# Reading a minibinder's interface with a MoaD/ThiS family protein

The target is a bacterial protein of the MoaD/ThiS family.

Target sequence: MATIRIPTPLRPYTNGRSDLTVSGGTIGQVLDNLVQQYPALRAHIFNENGELRPFVNLFIGEDNINDLQGTHTPVKEEDRILLIPSIAGG

Starting binder: PSVKEIIREALYEIKSKVKVESKESGEEDLETFRKIKSKYYDKMKKLGMSDKNLSLFNFHMDTLDDILEIAIAEGLNFEKFVDAMLQ

A model of the two together, with the target as the first chain:
Amino acid sequence: MATIRIPTPLRPYTNGRSDLTVSGGTIGQVLDNLVQQYPALRAHIFNENGELRPFVNLFIGEDNINDLQGTHTPVKEEDRILLIPSIAGG
Amino acid sequence: PSVKEIIREALYEIKSKVKVESKESGEEDLETFRKIKSKYYDKMKKLGMSDKNLSLFNFHMDTLDDILEIAIAEGLNFEKFVDAMLQ
């Protein structure tokens, strides 16, 4: 189980929670489980085709998953995942 | 100027002035960040920008405030996160 930090502006969609413990062996699995638990987050993370939105950045610690294995990046117990929307996505 | 241009200007200034070199400088880093946020927010108000534009600015600044607090607490490279927002 990993911890994902929800940025302040998205916390209305997670019942006000900033840190969520979510199961999954990869980033993709963690995100799928996250939006299953909090369906209102889906449109903020995935496009209509079920693909990760451009300009939604995901970090494990200080490593962007785009520099790793993308959504196939393995997730370890006690990993902290950060979700960071870029300004280009507006 | 557009709201995105103002956010970009603010992010470049934050990147330049908020270095997060140690946990001991964390209060100074937070103070510097919040002064920059306030400066650009006031600039937007003086330009008469809409409430929608002010809210978009705060969306990104509040996200970055959270990240700054984490970077200070955990010793992370803050610049990497600012660069990601600038994409």

The starting design is a helical minibinder of 87 residues. Its helix 3 runs across the target's P7, P9 and strand residues I84 and P85, forming salt bridges with the target's R11 and R80. Helix 4 rests on the target's N57, F59, L82 and I84, while helix 1 reaches the target's I87. All structures here are computed, and each change in binding reflects a model's assessment of the interface rather than a measurement.

Each step mutates the running best, which is initially the starting design. Mutations always name binder residues.

## The binder's tail and helix 3

Q87, at the binder's tip, only grazes the target's F55, S86 and A88. What's the predicted binding outcome of Q87D?

No meaningful shift, so glutamine stays. Aspartate still brushes the target's S86 and A88, and such light contact probably gives its charge little to act on.

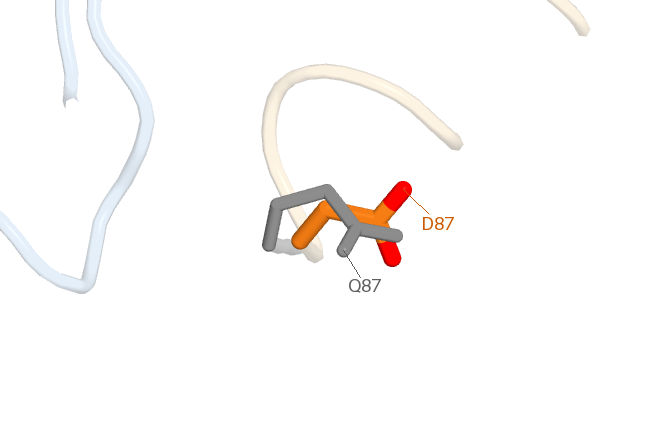
Q87D, with no target residue near enough to draw; close-ups show old side chains in gray, new ones in orange and target residues in blue. Here and below, any dashes link polar atoms that lie close in one sampled model; the description keeps to bonds found in a majority of the models.

The binder's I67, in helix 3, rests against the target's I84. Which direction does predicted binding move with I67A?

Upward, and this becomes the running best. Alanine only skims the target's L82 and I84, but the binder's I70 now reaches target L82, and its L76 meets target G61. A smaller side chain may let the helix settle closer to the strand.

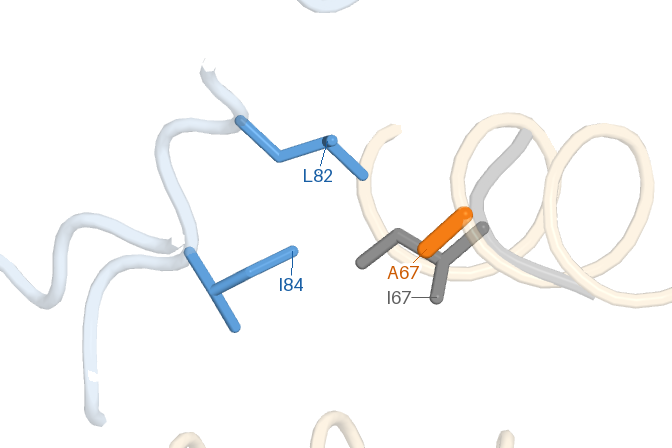
I67A beside the target's L82 and I84.

The binder's K37, in helix 2, has no lasting contact with the target, and its A67 skims target L82 and I84. What's the likely effect of K37R/A67I?

A predicted loss in binding, so both are dropped. R37 stays clear of the target and I67 again presses on target I84. The binder's K4 gains a hydrogen bond, but its D66 loses a salt bridge to target R5, and its L76 leaves target G61. Given the previous step, restored bulk at 67 is the likelier cause.

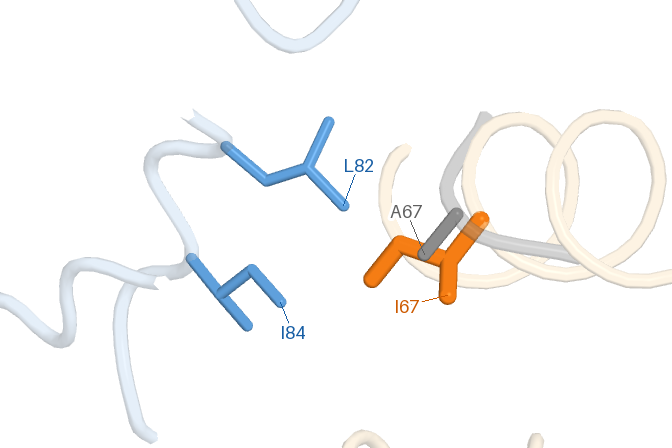
A67I beside the target's L82 and I84.

The binder's I70, in helix 3, lies against the target's R5 and L82. What's the predicted binding outcome of I70V?

Little change, and isoleucine is retained. Valine keeps both partners, suggesting that a slightly shorter branched hydrophobe can do the same job.

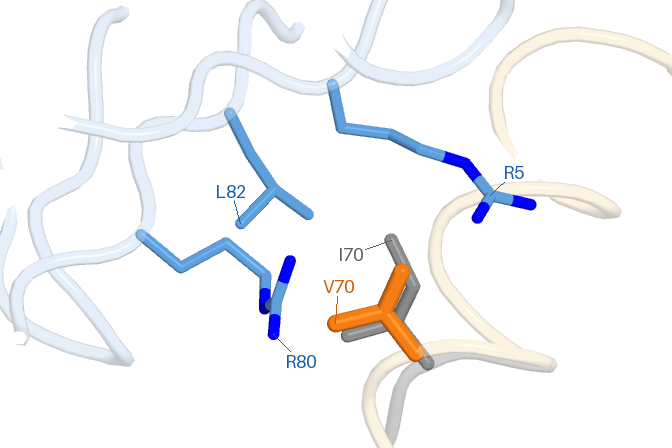
I70V with the target's R5, R80 and L82.

## The target's strands and arginines

The binder's F81, in helix 4, nestles among the target's F59, E62, L82 and I84. Which direction does predicted binding move with F81I?

Sharply downward, so phenylalanine stays. Isoleucine reaches only target F59 and I84, and the binder's D66, L76 and N77 each lose an interaction. The broad ring seems to fill this patch and steady its neighbors in a way isoleucine cannot.

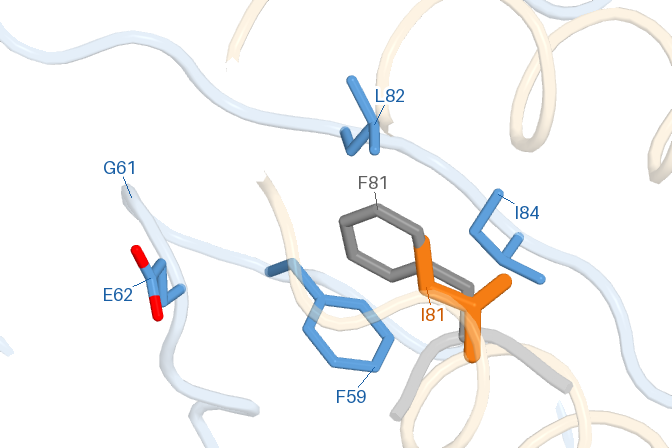
F81I among the target's F59, G61, E62, L82 and I84.

In helix 3, the binder's D66 pairs with target R5 and R11 and hydrogen-bonds to target T8. In helix 4, its M85 contacts target I84 and bonds backbone to backbone with target I87. What's the likely effect of D66E/M85L?

A large predicted loss, and the pair is discarded. L85 preserves methionine's contacts, while E66 keeps target T8 and R11 but loses R5. The binder's D62 also leaves target P9, though its K80 gains a salt bridge. Glutamate may be too long to bridge both arginines, but neither mutation is tested alone.

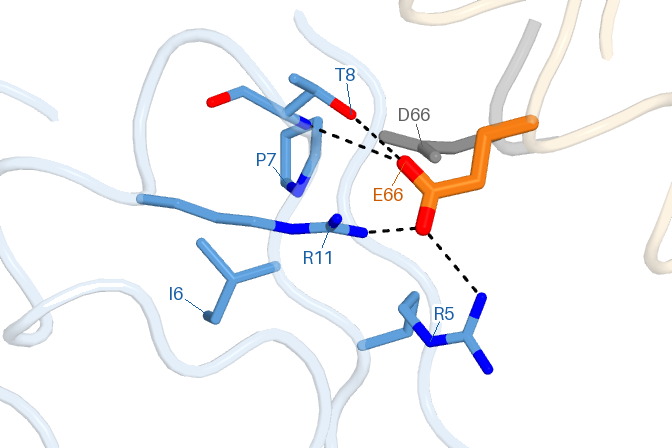
D66E with the target's R5, I6, P7, T8 and R11.

Near the end of helix 3, the binder's A73 makes no regular contact, and its E74 leans on target R80 through a salt bridge. What's the predicted binding outcome of A73E/E74D?

No meaningful shift, and the running best stands. Both new acids pair with target R80, though D74 lacks glutamate's packing. A second salt bridge may add little where water competes for the charges.

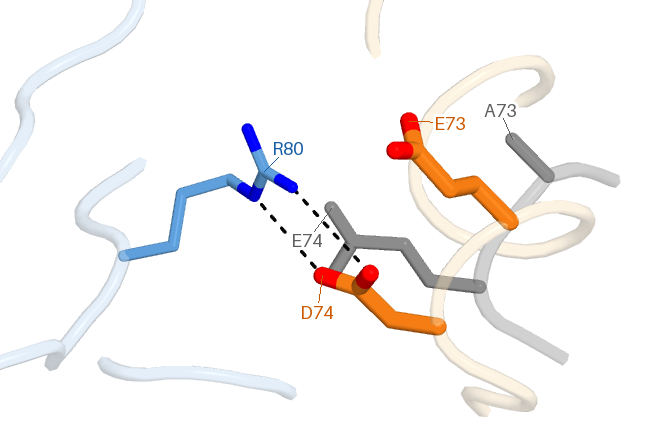
A73E and E74D beside the target's R80.

## Around the target's prolines and tail

In helix 3, the binder's F59 covers target P9, L10 and P85, and its T63 touches target P7. Which direction does predicted binding move with F59Y/T63F?

Upward, and both are carried forward. Y59 keeps only target P9, while F63 spreads across target P7, P9, L10, L83 and P85. Aromatic rings stack well against prolines, so F63 plausibly fills a hollow that threonine left open, although the credit belongs to the pair.

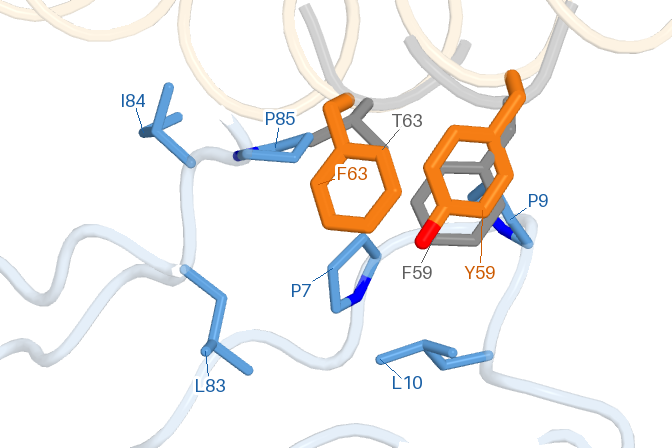
F59Y and T63F with the target's P7, P9, L10, L83, I84 and P85.

The binder's L86, in helix 4, makes only glancing contact with target I87. What's the likely effect of L86F?

A predicted loss, so leucine remains. Phenylalanine touches target I87 just as lightly, and the contacts do not explain the drop.

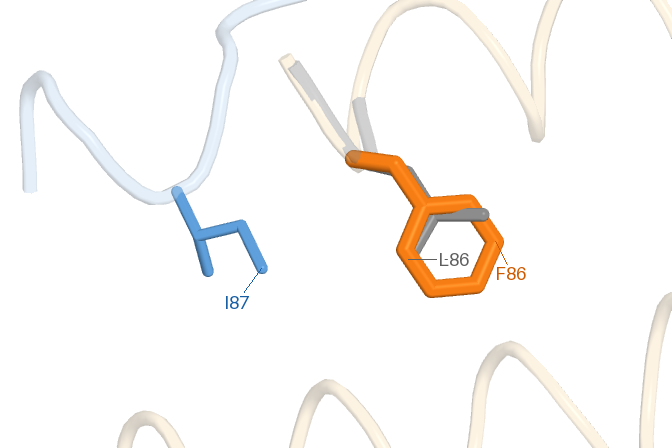
L86F near the target's I87.

The binder's K4, in helix 1, brushes target I87, A88 and G90, and its F63 covers target P7, P9, L10, L83 and P85. What's the predicted binding outcome of K4S/F63Y?

Essentially no change, and neither is adopted. S4 brushes only target I87, while Y63 keeps every partner except L10. Tyrosine probably preserves most of the ring's packing.

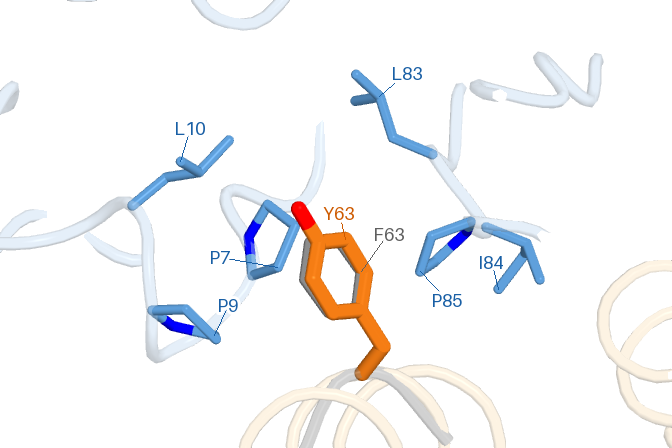
F63Y with the target's P7, P9, L10, L83, I84 and P85.

The binder's F63 still fills that hollow, and its loop residue N77 makes a backbone hydrogen bond to target E62. Which direction does predicted binding move with F63V/N77D?

Downward, so both are left behind. V63 touches target P9, I84 and P85 but gives up P7, L10 and L83. D77 keeps the backbone bond. Losing the ring is a plausible cause, though placing an acid near target E62 could also contribute.

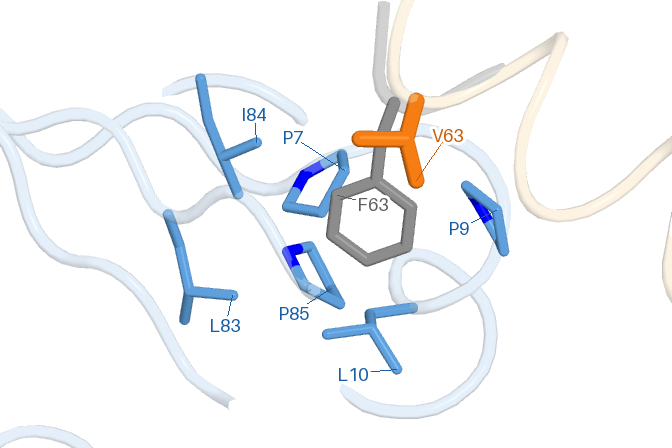
F63V with the target's P7, P9, L10, L83, I84 and P85.

## Along helix 3

The binder's K4 brushes the target's tail at I87, A88 and G90, and its A67 skims target L82 and I84. What's the likely effect of K4L/A67M?

A large predicted loss, and the running best holds. L4 only grazes target I87. M67 presses on target L82 and I84, and the binder's K80 loses its salt bridge to target E62. Crowding at 67 would fit the isoleucine results, though K4L may share the blame.

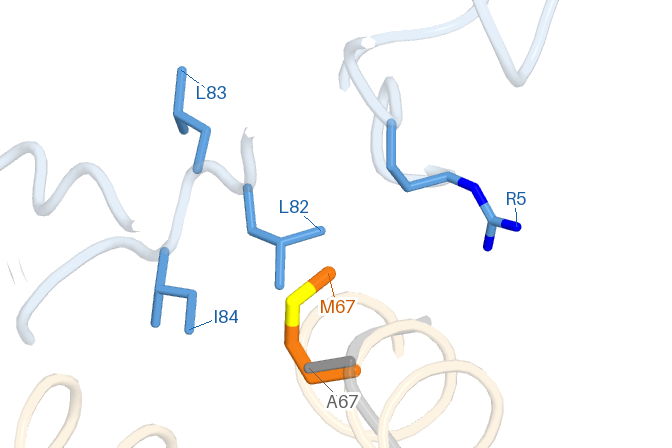
A67M with the target's R5, L82, L83 and I84.

The binder's E69, in helix 3, sits just within reach of target R5. What's the predicted binding outcome of E69R?

No meaningful shift, so glutamate is kept. Arginine makes no lasting contact, suggesting that this position lies too far out for a charge reversal to matter.

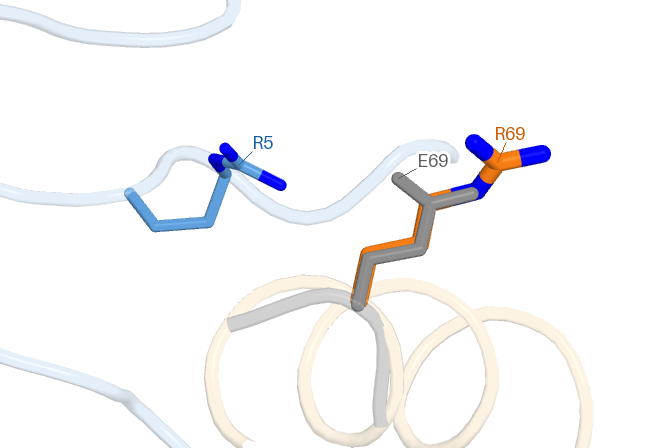
E69R near the target's R5.

The binder's H60, in helix 3, rests on target I87. Which direction does predicted binding move with H60Y?

Upward, giving a new running best. Tyrosine spans target P85 and I87. The binder's L11 now meets target I87, its K4 hydrogen-bonds to that residue's backbone, and its Q87 makes a backbone hydrogen bond to target S86. The larger ring may help seat the target's tail against the binder.

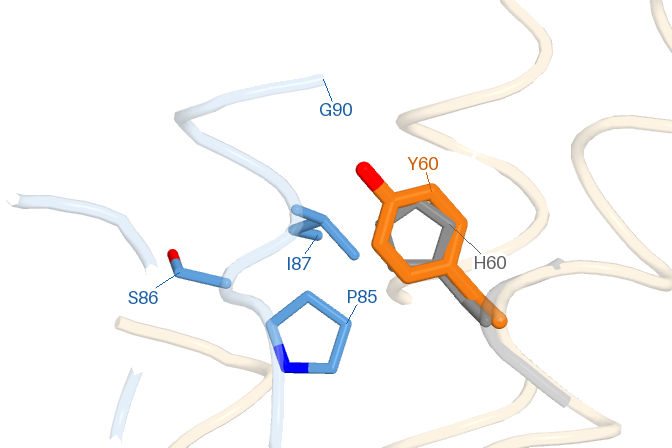
H60Y with the target's P85, S86, I87 and G90.

The binder's A67 remains in light contact with target L82 and I84. What's the likely effect of A67L?

A large predicted loss, so alanine stays. Leucine lies firmly against both residues, and the binder's Y60 gains contact with target S86. However, the binder's F63 leaves target L83, its I70 leaves target R80, and its K80 loses the salt bridge to target E62. This single mutation supports the idea that bulk at 67 props the surfaces apart.

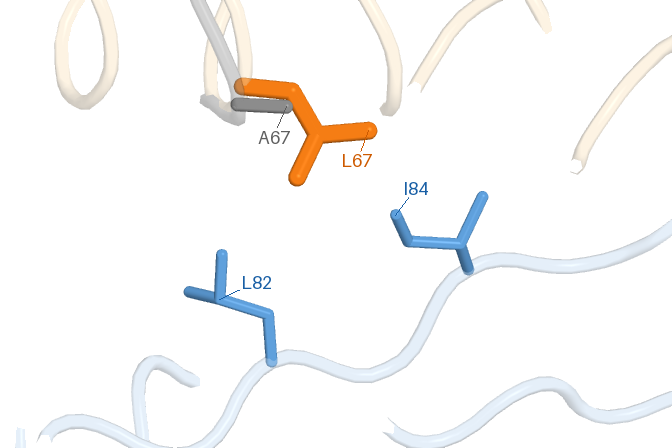
A67L beside the target's L82 and I84.

The binder's A67 skims target L82 and I84, while its I70 lies on target R5, R80 and L82. What's the predicted binding outcome of A67L/I70D?

A steep reduction, and neither is kept. The binder shifts on the target: L67 moves onto target P7, P9 and P85, and D70 takes up the bonds to target R5, T8 and R11 that D66 had made. The binder's K4 and R8 lose the target's tail. Helix 3 appears to slide by about a turn, and because A67L alone fares badly, I70D's own cost is unclear.

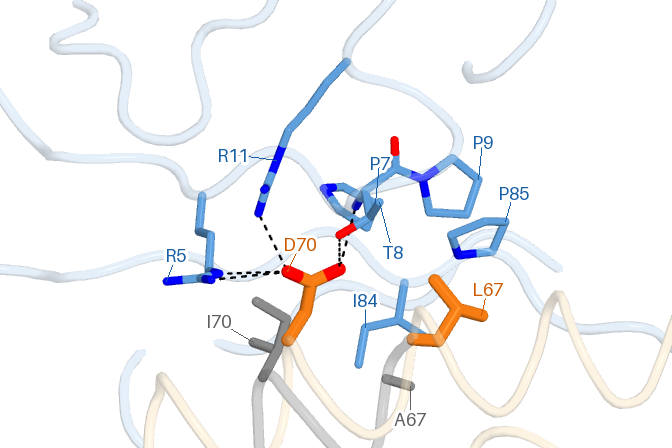
A67L and I70D with the target's R5, P7, T8, P9, R11, I84 and P85, the old binder overlaid on the new pose.

## Helix 4 and the periphery

The binder's K52, early in helix 3, has no regular partner on the target. Which direction does predicted binding move with K52S?

Nowhere; it stays flat, and lysine is retained. Serine finds no partner either, as expected for a position outside the interface.

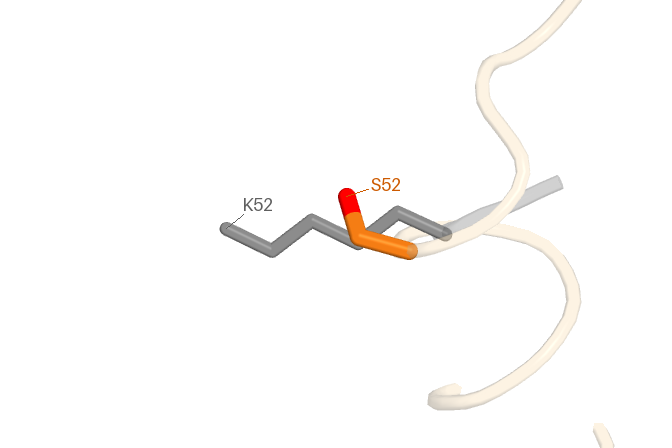
K52S, with no target residue near enough to draw.

In helix 4, the binder's A84 sits against target N57 and F59, with a backbone hydrogen bond to N57. Its M85 covers target I84 and P85 and bonds to the backbone of target I87. What's the likely effect of A84V/M85V?

A predicted loss, so both are dropped. V84 adds contact with target I84 and trades the N57 hydrogen bond for one to target S86. V85 keeps its backbone bond but loses its packing. Methionine's reach may be missed, and valines also suit helices less well, but the two mutations cannot be separated.

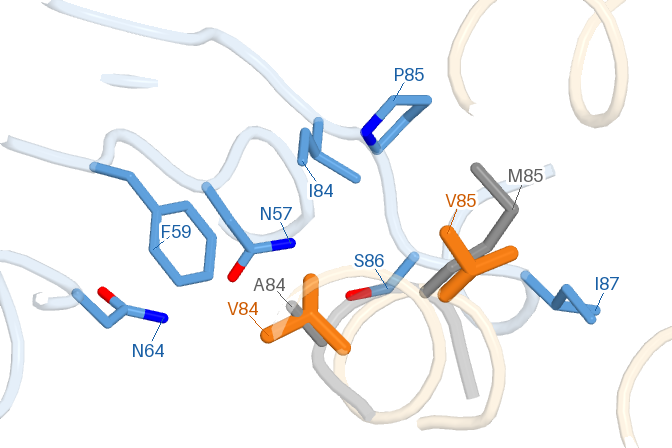
A84V and M85V with the target's N57, F59, N64, I84, P85, S86 and I87.

The binder's E74 leans on and pairs with target R80, and its Q87 makes a backbone hydrogen bond to target S86. What's the predicted binding outcome of E74D/Q87N?

No meaningful shift, leaving the running best in place. The salt bridge and the hydrogen bond both survive, which probably explains why shorter side chains are tolerated.

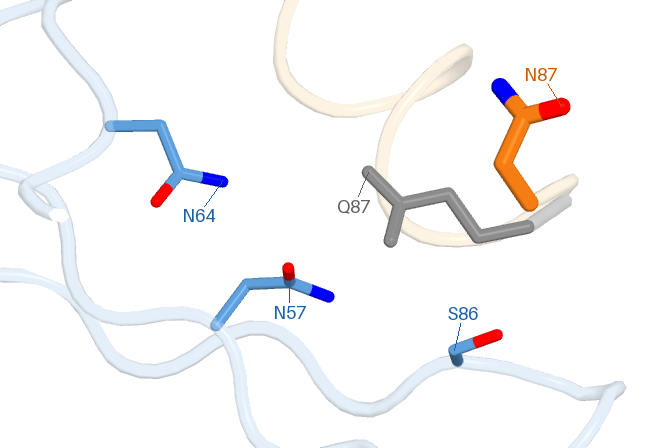
Q87N with the target's N57, N64 and S86.

## What this target wants

The best design overall carries F59Y/H60Y/T63F/I67A. It is predicted to bind far better than the starting design, and the model is confident in its interface.

Best design: PSVKEIIREALYEIKSKVKVESKESGEEDLETFRKIKSKYYDKMKKLGMSDKNLSLFNYYMDFLDDALEIAIAEGLNFEKFVDAMLQ

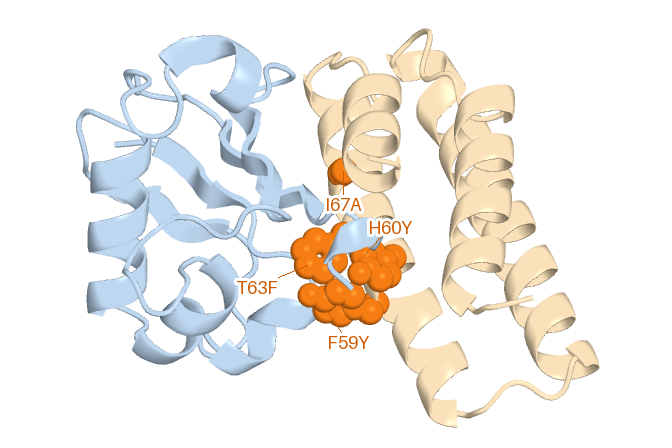
The final complex, with the target in pale blue, the binder in pale orange and side chains changed from the start as orange spheres.

The predictions favor aromatic rings at three binder positions: phenylalanine or tyrosine at 63 over the target's P7, P9 and P85, tyrosine at 60 against the target's P85 and I87, and phenylalanine at 81 on the target's F59, L82 and I84. At binder position 67 they favor alanine, with isoleucine or valine at 70.

With less certainty, since the evidence comes from paired mutations, they favor keeping the binder's D66 between target R5 and R11, an acid at 74 facing target R80, and A84 and M85 in helix 4. The tested changes at binder positions 52, 69, 73 and 87 make little predicted difference.

Above all, the predictions argue against bulk at binder position 67 and against trading F81 for isoleucine. They also disfavor phenylalanine at 86 and, more tentatively, a small side chain at 63.